A nanobody against a Serratia ANR family transcriptional regulator

The site on this target, an ANR family transcriptional regulator from Serratia, is a helical surface where charged side chains, many of them arginines, lie among aromatic and aliphatic ones. A binder has to cover the greasy groups while making up for any water it strips from their charged neighbours.

Target sequence: MKKEWDHSDSGEVSAALQVLLTQPTQREQYQALSRSAAILERGKNYVAASQQWLAASSLATASVDRHWCEARAHLCDRRVGLSDNTK

Starting nanobody: EVQLLESGGGEVQPGGSLRLSCAASGFTFSDYDMSWYRQAPGKQREWVSVIDTDGITAYAESVKGRFTISRDNAKNTLYLQMSSLRAEDTAVYYCARMELNDDGSGVVSWGQGTLVTVKP

Modelled complex:
């Protein structure tokens, strides 16, 4: 009983703690996506940058951050449209 | 030190027009992307339009085709020309200085706002 309980509980608790310790928070996920979007924008990959800004927007918890990402995505889209010669 | 002062708000009838201005001081205006936000009573502040340092513009879908953002770097002034105004455009309009930070964040300064009221 003690042996079975300790082994099962210890393994489940250890795995749960490792998942918790290794998974980024929503804020950390947002920051990773917004930094990646900025890198793509600086490299003039505006299609990918716009998609990444929108992904970051969906993870933003504050409305200011959401709207910032949307504004950047729209700017990136404008740059794509200006270079688009397909009509 | 950084100051953004909006003006040009007022009362207008539906279908009317207004031009908002934002006088900027305390920083090198031409180095920054600039934007307009608005906040209606009881709602969160929402983005309206942005103009970058190259003059590239973008608009929220709700205002596209009706509003025009512009800047005059010699006068350190940001503008928003609003036309075909509707009741849902009633809000306090804010000028904002934007800076793309290393972490991808970037609204750094706000003005005090100017009220636009579109009467039914």
């Amino acid at each position: 009983m003690k042996k079975e309980w300790d082994h099962s509980d210890s393994g489940e608790v250890s795995a749960a703690l490792q998942v918790l310790l290794t998974q980024p928070t929503q804020r950390e996920q947002y920051q990773a996506l917004s930094r990646s979007a900025a890198i793509l924008e600086r490299g003039k990959n505006y299609v990918a940058a716009s998609q990444q800004w929108l992904a970051a927007s969906s993870l933003a918890t504050a409305s200011v951050d959401r709207h910032w990402c949307e504004a950047r995505a729209h700017l990136c889209d404008r740059r794509v449209g200006l270079s688009d010669n397909t009509k | 030190e950084v100051q953004l002062l909006e003006s040009g708000g007022g009362e207008v009838q539906p279908g009317g027009s207004l031009r908002l201005s934002c006088a900027a001081s305390g920083f090198t205006f031409s180095d920054y992307d600039m934007s307009w936000y608005r906040q209606a009573p009881g709602k969160q502040r929402e983005w309206v339009s942005v103009i970058d340092t190259d003059g590239i513009t973008a608009y929220a879908e709700s205002v596209k085709g009706r509003f025009t953002i512009s800047r005059d770097n010699a006068k350190n002034t940001l503008y928003l020309q609003m036309s075909s105004l509707r009741a849902e455009d009633t809000a306090v309009y804010y000028c904002a200085r934007m800076e793309l930070n290393d972490d991808g964040s970037g609204v750094v300064s706000w003005g005090q706002g100017t009220l636009v009221t579109v009467k039914p």

Residues are numbered sequentially along each chain, not by an antibody scheme. All structures and effects here come from computation, with no experimental measurement. Each round modifies the template, meaning the best design so far.

Round 1. Changing aspartate 52 to tryptophan in the binder's CDR2 produces much looser predicted binding than the starting template. Asp52 lies against target Leu75 and forms a salt bridge with Arg79. With tryptophan the nanobody cannot be placed reliably, perhaps because the indole is too bulky here.

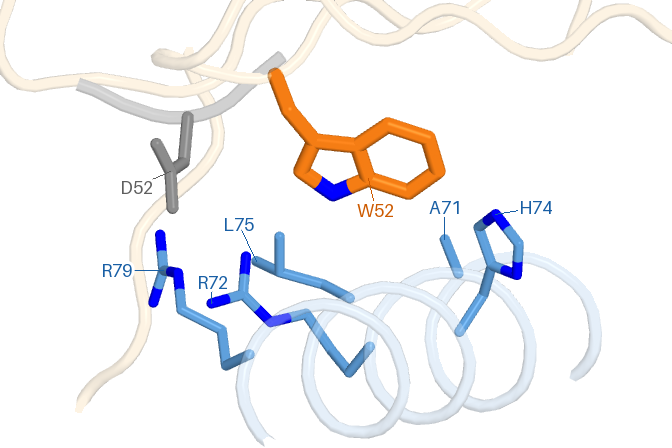
Aspartate 52 to tryptophan near target Leu75 and Arg79, with the old side chain gray, the new one orange and target residues blue. Here and below, any dashes link polar atoms that lie close in one sampled model; the text counts only contacts that most of the models share.

Round 2. Introducing glycine 106 to tryptophan in CDR3 is predicted to lower binding. The glycine only grazes target Trp68, and the variant has no dependable binding geometry. The loop may need a small or flexible residue at this point.

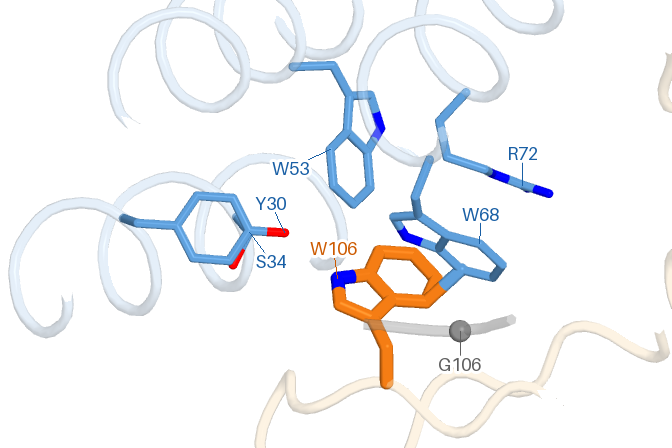
Glycine 106 to tryptophan, with target Tyr30, Trp53 and Trp68.

Round 3. The variant with tyrosine 59 to arginine in CDR2, plus serine 105 to threonine and valine 107 to leucine in CDR3, is predicted to perform better than the template. Binder positions 59 and 105 remain marginal contacts, while Leu107 begins to brush target Val64 and Trp68. That extra hydrophobic reach could help, but no substitution is isolated. All three carry forward.

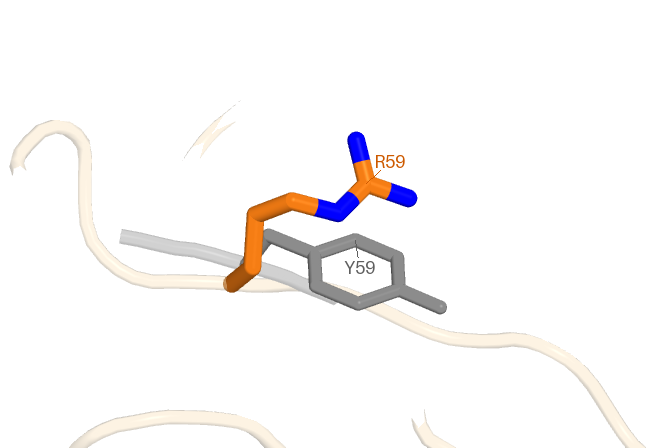
Tyrosine 59 to arginine, with no target residue close enough to draw.

Round 4. Incorporating isoleucine 56 to threonine in CDR2 is expected to reduce affinity. Isoleucine rests on target Leu82, and threonine meets both Leu75 and Leu82. Despite the added contact, a smaller, polar side chain probably makes a poorer partner for these leucines.

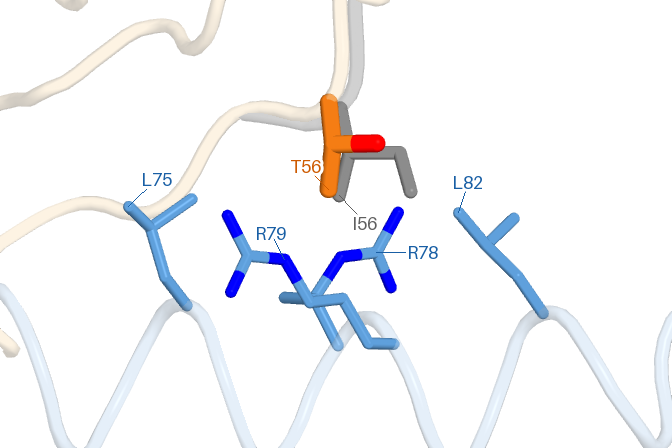
Isoleucine 56 to threonine, with target Leu75, Arg78, Arg79 and Leu82.

Round 5. Once leucine 100 to phenylalanine and glycine 104 to alanine are made in CDR3, the modelled interaction is severely undermined. Phenylalanine still meets target Ala38 and Glu41, but loses the leucine's packing against Trp53 and Trp68 and its backbone hydrogen bond to Arg42. Binder residue 104 also loses its backbone bond to target Trp68. Either larger side chain could be unseating the loop.

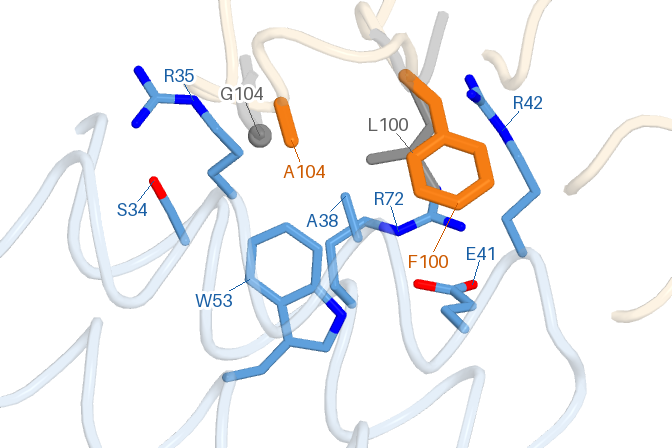
Leucine 100 to phenylalanine and glycine 104 to alanine, with target Ser34, Ala38, Arg42 and Trp53.

Round 6. Valine 50 to leucine in CDR2, with aspartate 103 to glutamine in CDR3, produces much looser predicted binding than the template. Binder residue 50 switches from target Leu75 to Trp68, while residue 103 stays peripheral. The framework loses packing against target Ser63, His67 and His74, suggesting that the body of the nanobody shifts.

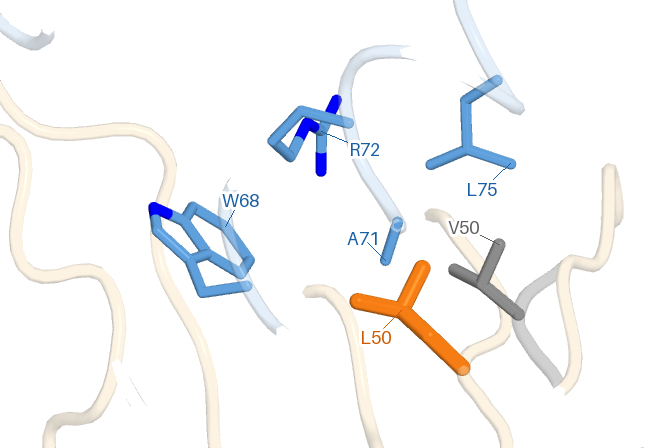
Valine 50 to leucine, with target Trp68, Ala71, Arg72 and Leu75.

Round 7. Introducing threonine 57 to arginine in CDR2 is predicted to raise binding. Both residues make a backbone hydrogen bond to target Arg78, so the contacts do not explain the gain. Arg57 joins the template.

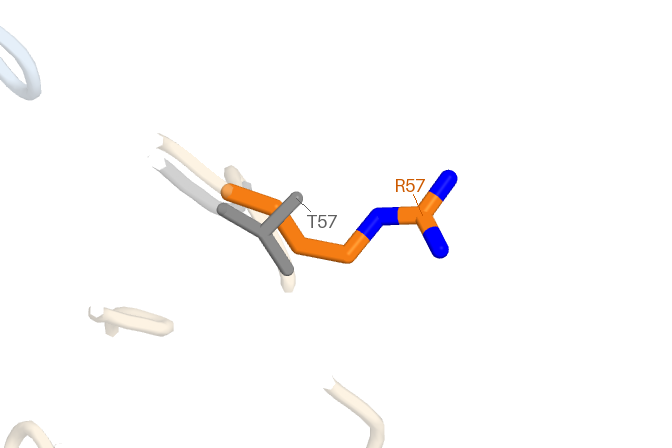
Threonine 57 to arginine, with no target residue near enough to show.

Round 8. The variant with isoleucine 56 to valine in CDR2, and methionine 98 to serine and leucine 100 to glutamate in CDR3, is predicted to perform far worse than the template. Valine trades target Leu75 and Arg78 for Leu82, and serine keeps contact with Trp68. Glutamate pairs with target Arg42 but gives up packing against Ala38, Glu41 and Trp53, while binder Asp102 loses its own bridge to that arginine. Sacrificing packing merely to exchange salt bridges may be part of the cost.

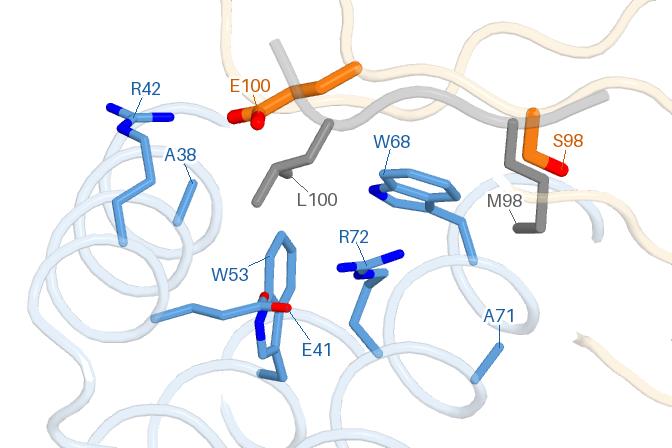
Leucine 100 to glutamate and methionine 98 to serine, with target Ala38, Arg42, Trp53 and Trp68.

Round 9. Incorporating methionine 98 to aspartate and valine 108 to threonine in CDR3 is expected to boost affinity. Where methionine simply leans on target Trp68, aspartate hydrogen-bonds to it and forms a salt bridge with Arg72. The backbone bond from binder Gly104 also moves from target Trp68 to Tyr30. Binder residue 108 makes no lasting contact in either form, so aspartate is the likelier contributor, although it is not introduced alone. Both enter the template.

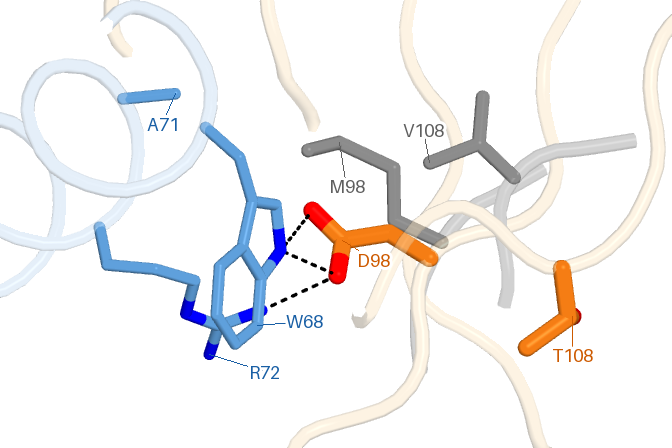
Methionine 98 to aspartate and valine 108 to threonine, with target Trp68, Ala71 and Arg72.

Round 10. Once alanine 58 to lysine and arginine 59 to lysine are made in CDR2, along with leucine 107 to asparagine in CDR3, the modelled interaction is badly weakened. In the template, Ala58 sits against target His74, which binder Arg59 just brushes, and Leu107 now rests on target Trp68. The variant yields no reliable complex. Crowding at position 58 and lost hydrophobic contact at 107 are both plausible causes.

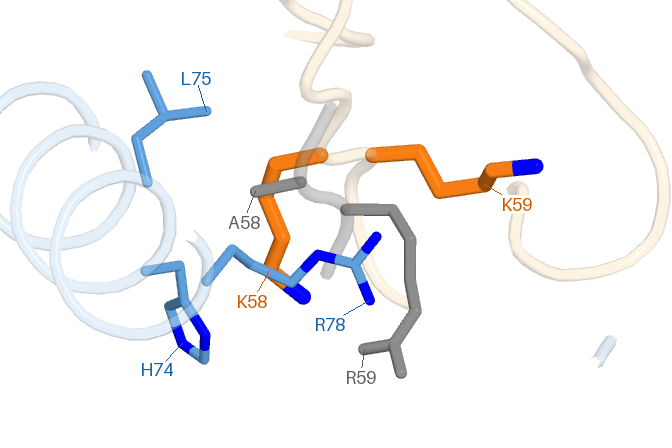
Alanine 58 to lysine and arginine 59 to lysine, with target His74, Leu75 and Arg78.

Round 11. Isoleucine 56 to phenylalanine in CDR2, with aspartate 102 to tryptophan and leucine 107 to threonine in CDR3, produces much looser predicted binding. The template's Ile56 spans target Leu75, Arg78, Arg79 and Leu82, whereas phenylalanine reaches only Arg78. Tryptophan lies against target Arg42 but cannot keep the salt bridge, and threonine lets go of Trp68. Any of these losses could matter.

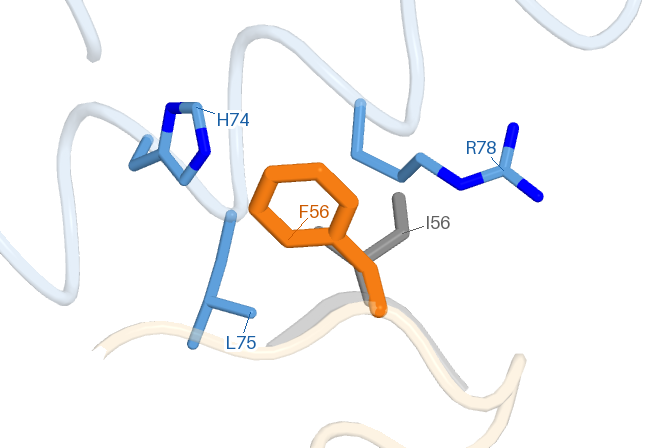
Isoleucine 56 to phenylalanine near target His74, Leu75 and Arg78, with the old binder laid onto the new pose.

Round 12. Introducing aspartate 98 to serine and glycine 104 to lysine in CDR3 is predicted to lower binding sharply. Serine touches target Trp68 but keeps neither the hydrogen bond to it nor the bridge to Arg72. Lysine finds no stable partner, and the glycine's backbone bond to target Tyr30 disappears. The loop seems to lose two polar anchors together.

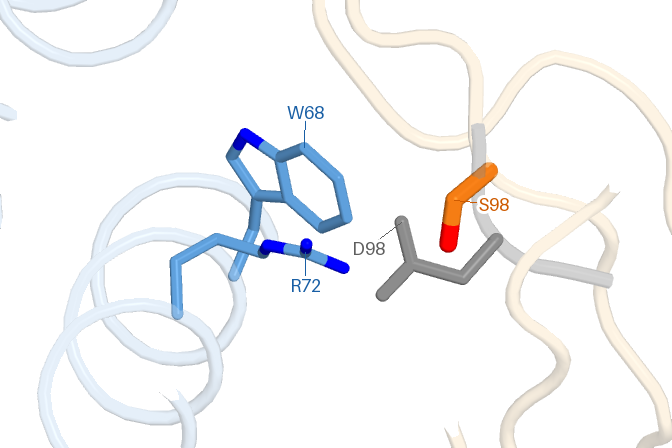
Aspartate 98 to serine, with target Trp68 and Arg72.

Round 13. The CDR3 variant with aspartate 98 to glutamine and leucine 107 to valine is predicted to perform far worse than the template. Neutral glutamine replaces the polar bonds to target Trp68 and Arg72 with simple packing on the tryptophan. The shorter valine only skims that same ring, so both substitutions may loosen the hold on it.

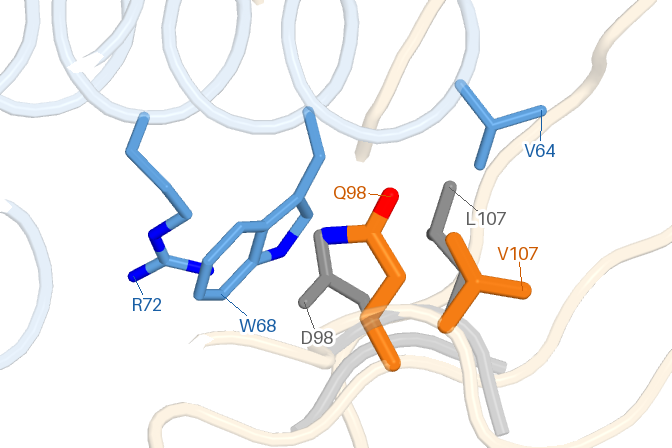
Aspartate 98 to glutamine and leucine 107 to valine, with target Val64, Trp68 and Arg72.

Round 14. Incorporating aspartate 98 to glutamate and threonine 105 to proline in CDR3 is expected to reduce affinity. Glutamate retains the bonds to target Trp68 and Arg72, and proline packs against Arg35, Ala38 and Trp68, where threonine was peripheral. However, binder Gly104 loses its bond to target Tyr30, and binder Asp33 approaches the like charge of target Glu41. The longer acid or the rigid proline may distort the surrounding fit.

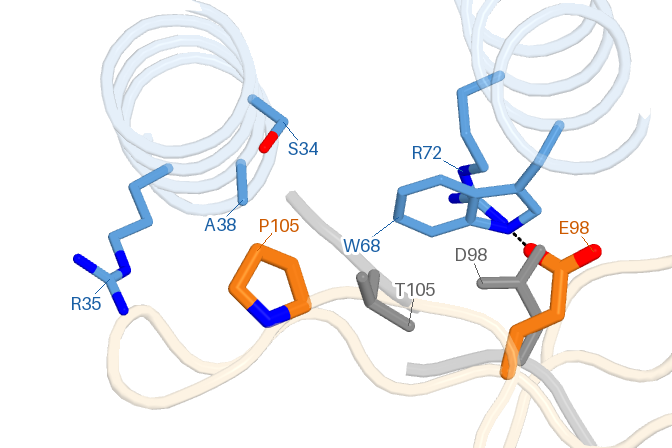
Threonine 105 to proline and aspartate 98 to glutamate near target Arg35, Trp68 and Arg72, with the old binder laid onto the new pose.

Round 15. Once aspartate 52 to glutamate in CDR2 and leucine 100 to isoleucine in CDR3 are made, the modelled interaction is greatly undermined. Glutamate keeps the bridge to target Arg79 and adds one to Arg72, but comes close to Glu41. Isoleucine misses the leucine's contact with target Trp53. Repulsion, altered branching or both may outweigh the extra salt bridge.

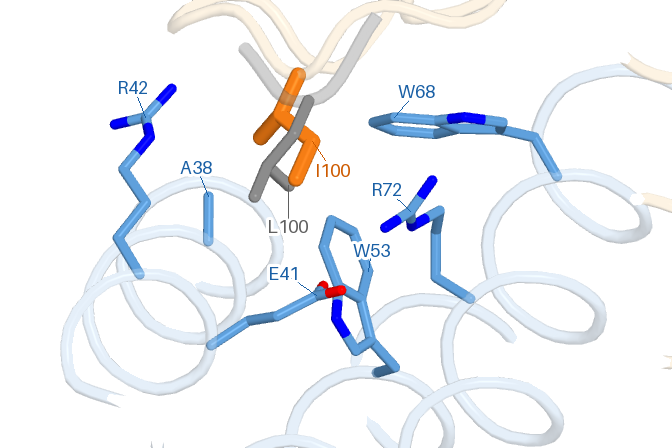
Leucine 100 to isoleucine, with target Ala38, Glu41, Arg42 and Trp53.

Round 16. Isoleucine 56 to tyrosine in CDR2, with glutamate 99 to arginine and leucine 100 to valine in CDR3, produces much looser predicted binding. Tyrosine loses target Leu75 and Leu82, and valine falls short of Glu41 and Arg42. Binder Arg99 makes no sustained contact and adds positive charge to a loop facing an arginine-rich site. Poorer packing and electrostatics could both contribute.

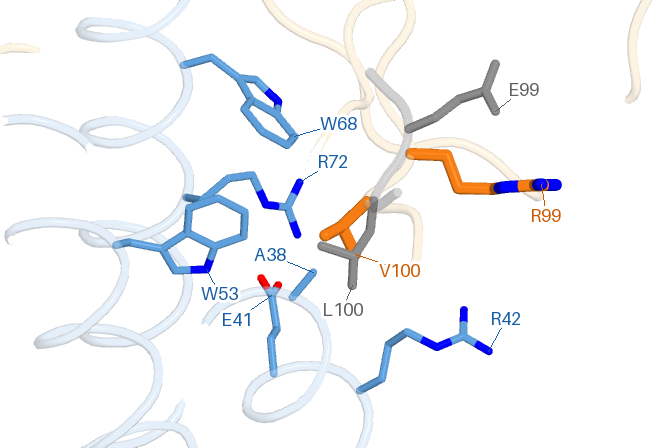
Leucine 100 to valine and glutamate 99 to arginine, with target Glu41, Arg42, Trp53 and Trp68.

Round 17. Introducing aspartate 52 to serine and arginine 57 to tyrosine in CDR2, with threonine 105 to serine in CDR3, is predicted to leave binding about the same. Binder Ser52 hydrogen-bonds to target Arg79 while binder Asp54 takes over the salt bridge, which probably compensates. Tyrosine preserves the backbone bond to target Arg78, and binder residue 105 remains at the margin. The template is unchanged.

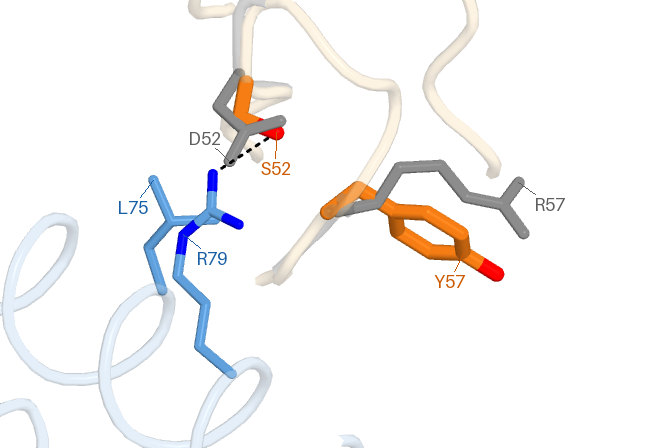
Aspartate 52 to serine and arginine 57 to tyrosine, with target Leu75 and Arg79.

Round 18. The variant with arginine 59 to lysine in CDR2 and aspartate 98 to asparagine in CDR3 is predicted to perform worse than the template. Either basic residue only grazes target His74. Asparagine has nearly the shape of aspartate, yet loses the hydrogen bond to target Trp68 and the bridge to Arg72. This suggests that the charge matters, though the lysine cannot be excluded as a cause.

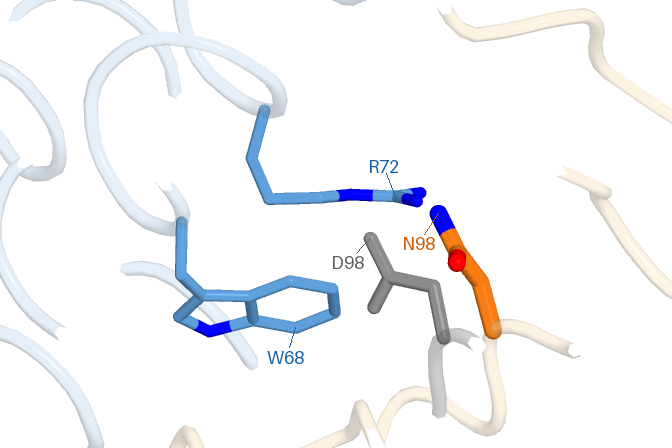
Aspartate 98 to asparagine, with target Trp68 and Arg72.

The best design is the template from round 9, which differs from the start by Arg57, Arg59, Asp98, Thr105, Leu107 and Thr108. Its interface is confidently modelled, and it is predicted to bind far better than the starting nanobody.

Final sequence: EVQLLESGGGEVQPGGSLRLSCAASGFTFSDYDMSWYRQAPGKQREWVSVIDTDGIRARAESVKGRFTISRDNAKNTLYLQMSSLRAEDTAVYYCARDELNDDGTGLTSWGQGTLVTVKP

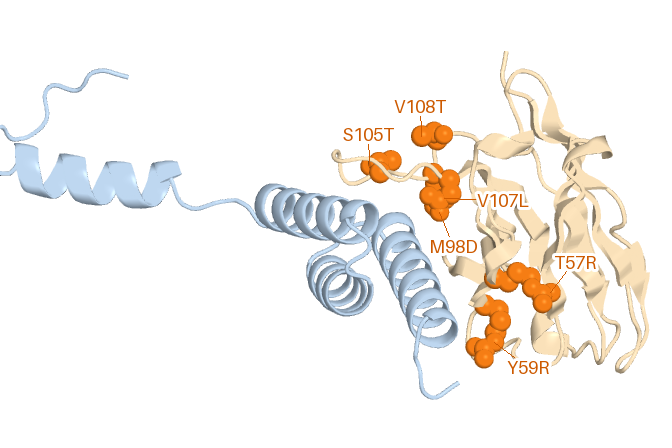
The final complex, with the target pale blue, the binder pale orange and side chains that differ from the start as orange spheres.

Against this target, the predictions favor short acids facing the arginines, with closely fitted aliphatic side chains between them. Binder Asp33 and Asp98 pair with target Arg72, and binder Asp102 with target Arg42. Target Arg79 takes binder Asp52, although serine appears acceptable there when a neighbouring acid supplies the bridge. For packing, the models favor binder Leu100 against target Ala38 and Trp53, binder Leu107 on target Trp68, and binder Val50 and Ile56 around target Leu75. The framework contributes too, notably through Trp47 against target His67, Ala71 and His74.

The predictions also favor keeping binder positions 58, 104 and 106 small. They argue against a bulky ring at 52, a polar or aromatic residue at 56, a neutral one at 98, and any of the tested replacements for Leu100. Most of these preferences are inferred from combined substitutions, but repeatedly a new contact fails to improve a design when the fit around it deteriorates.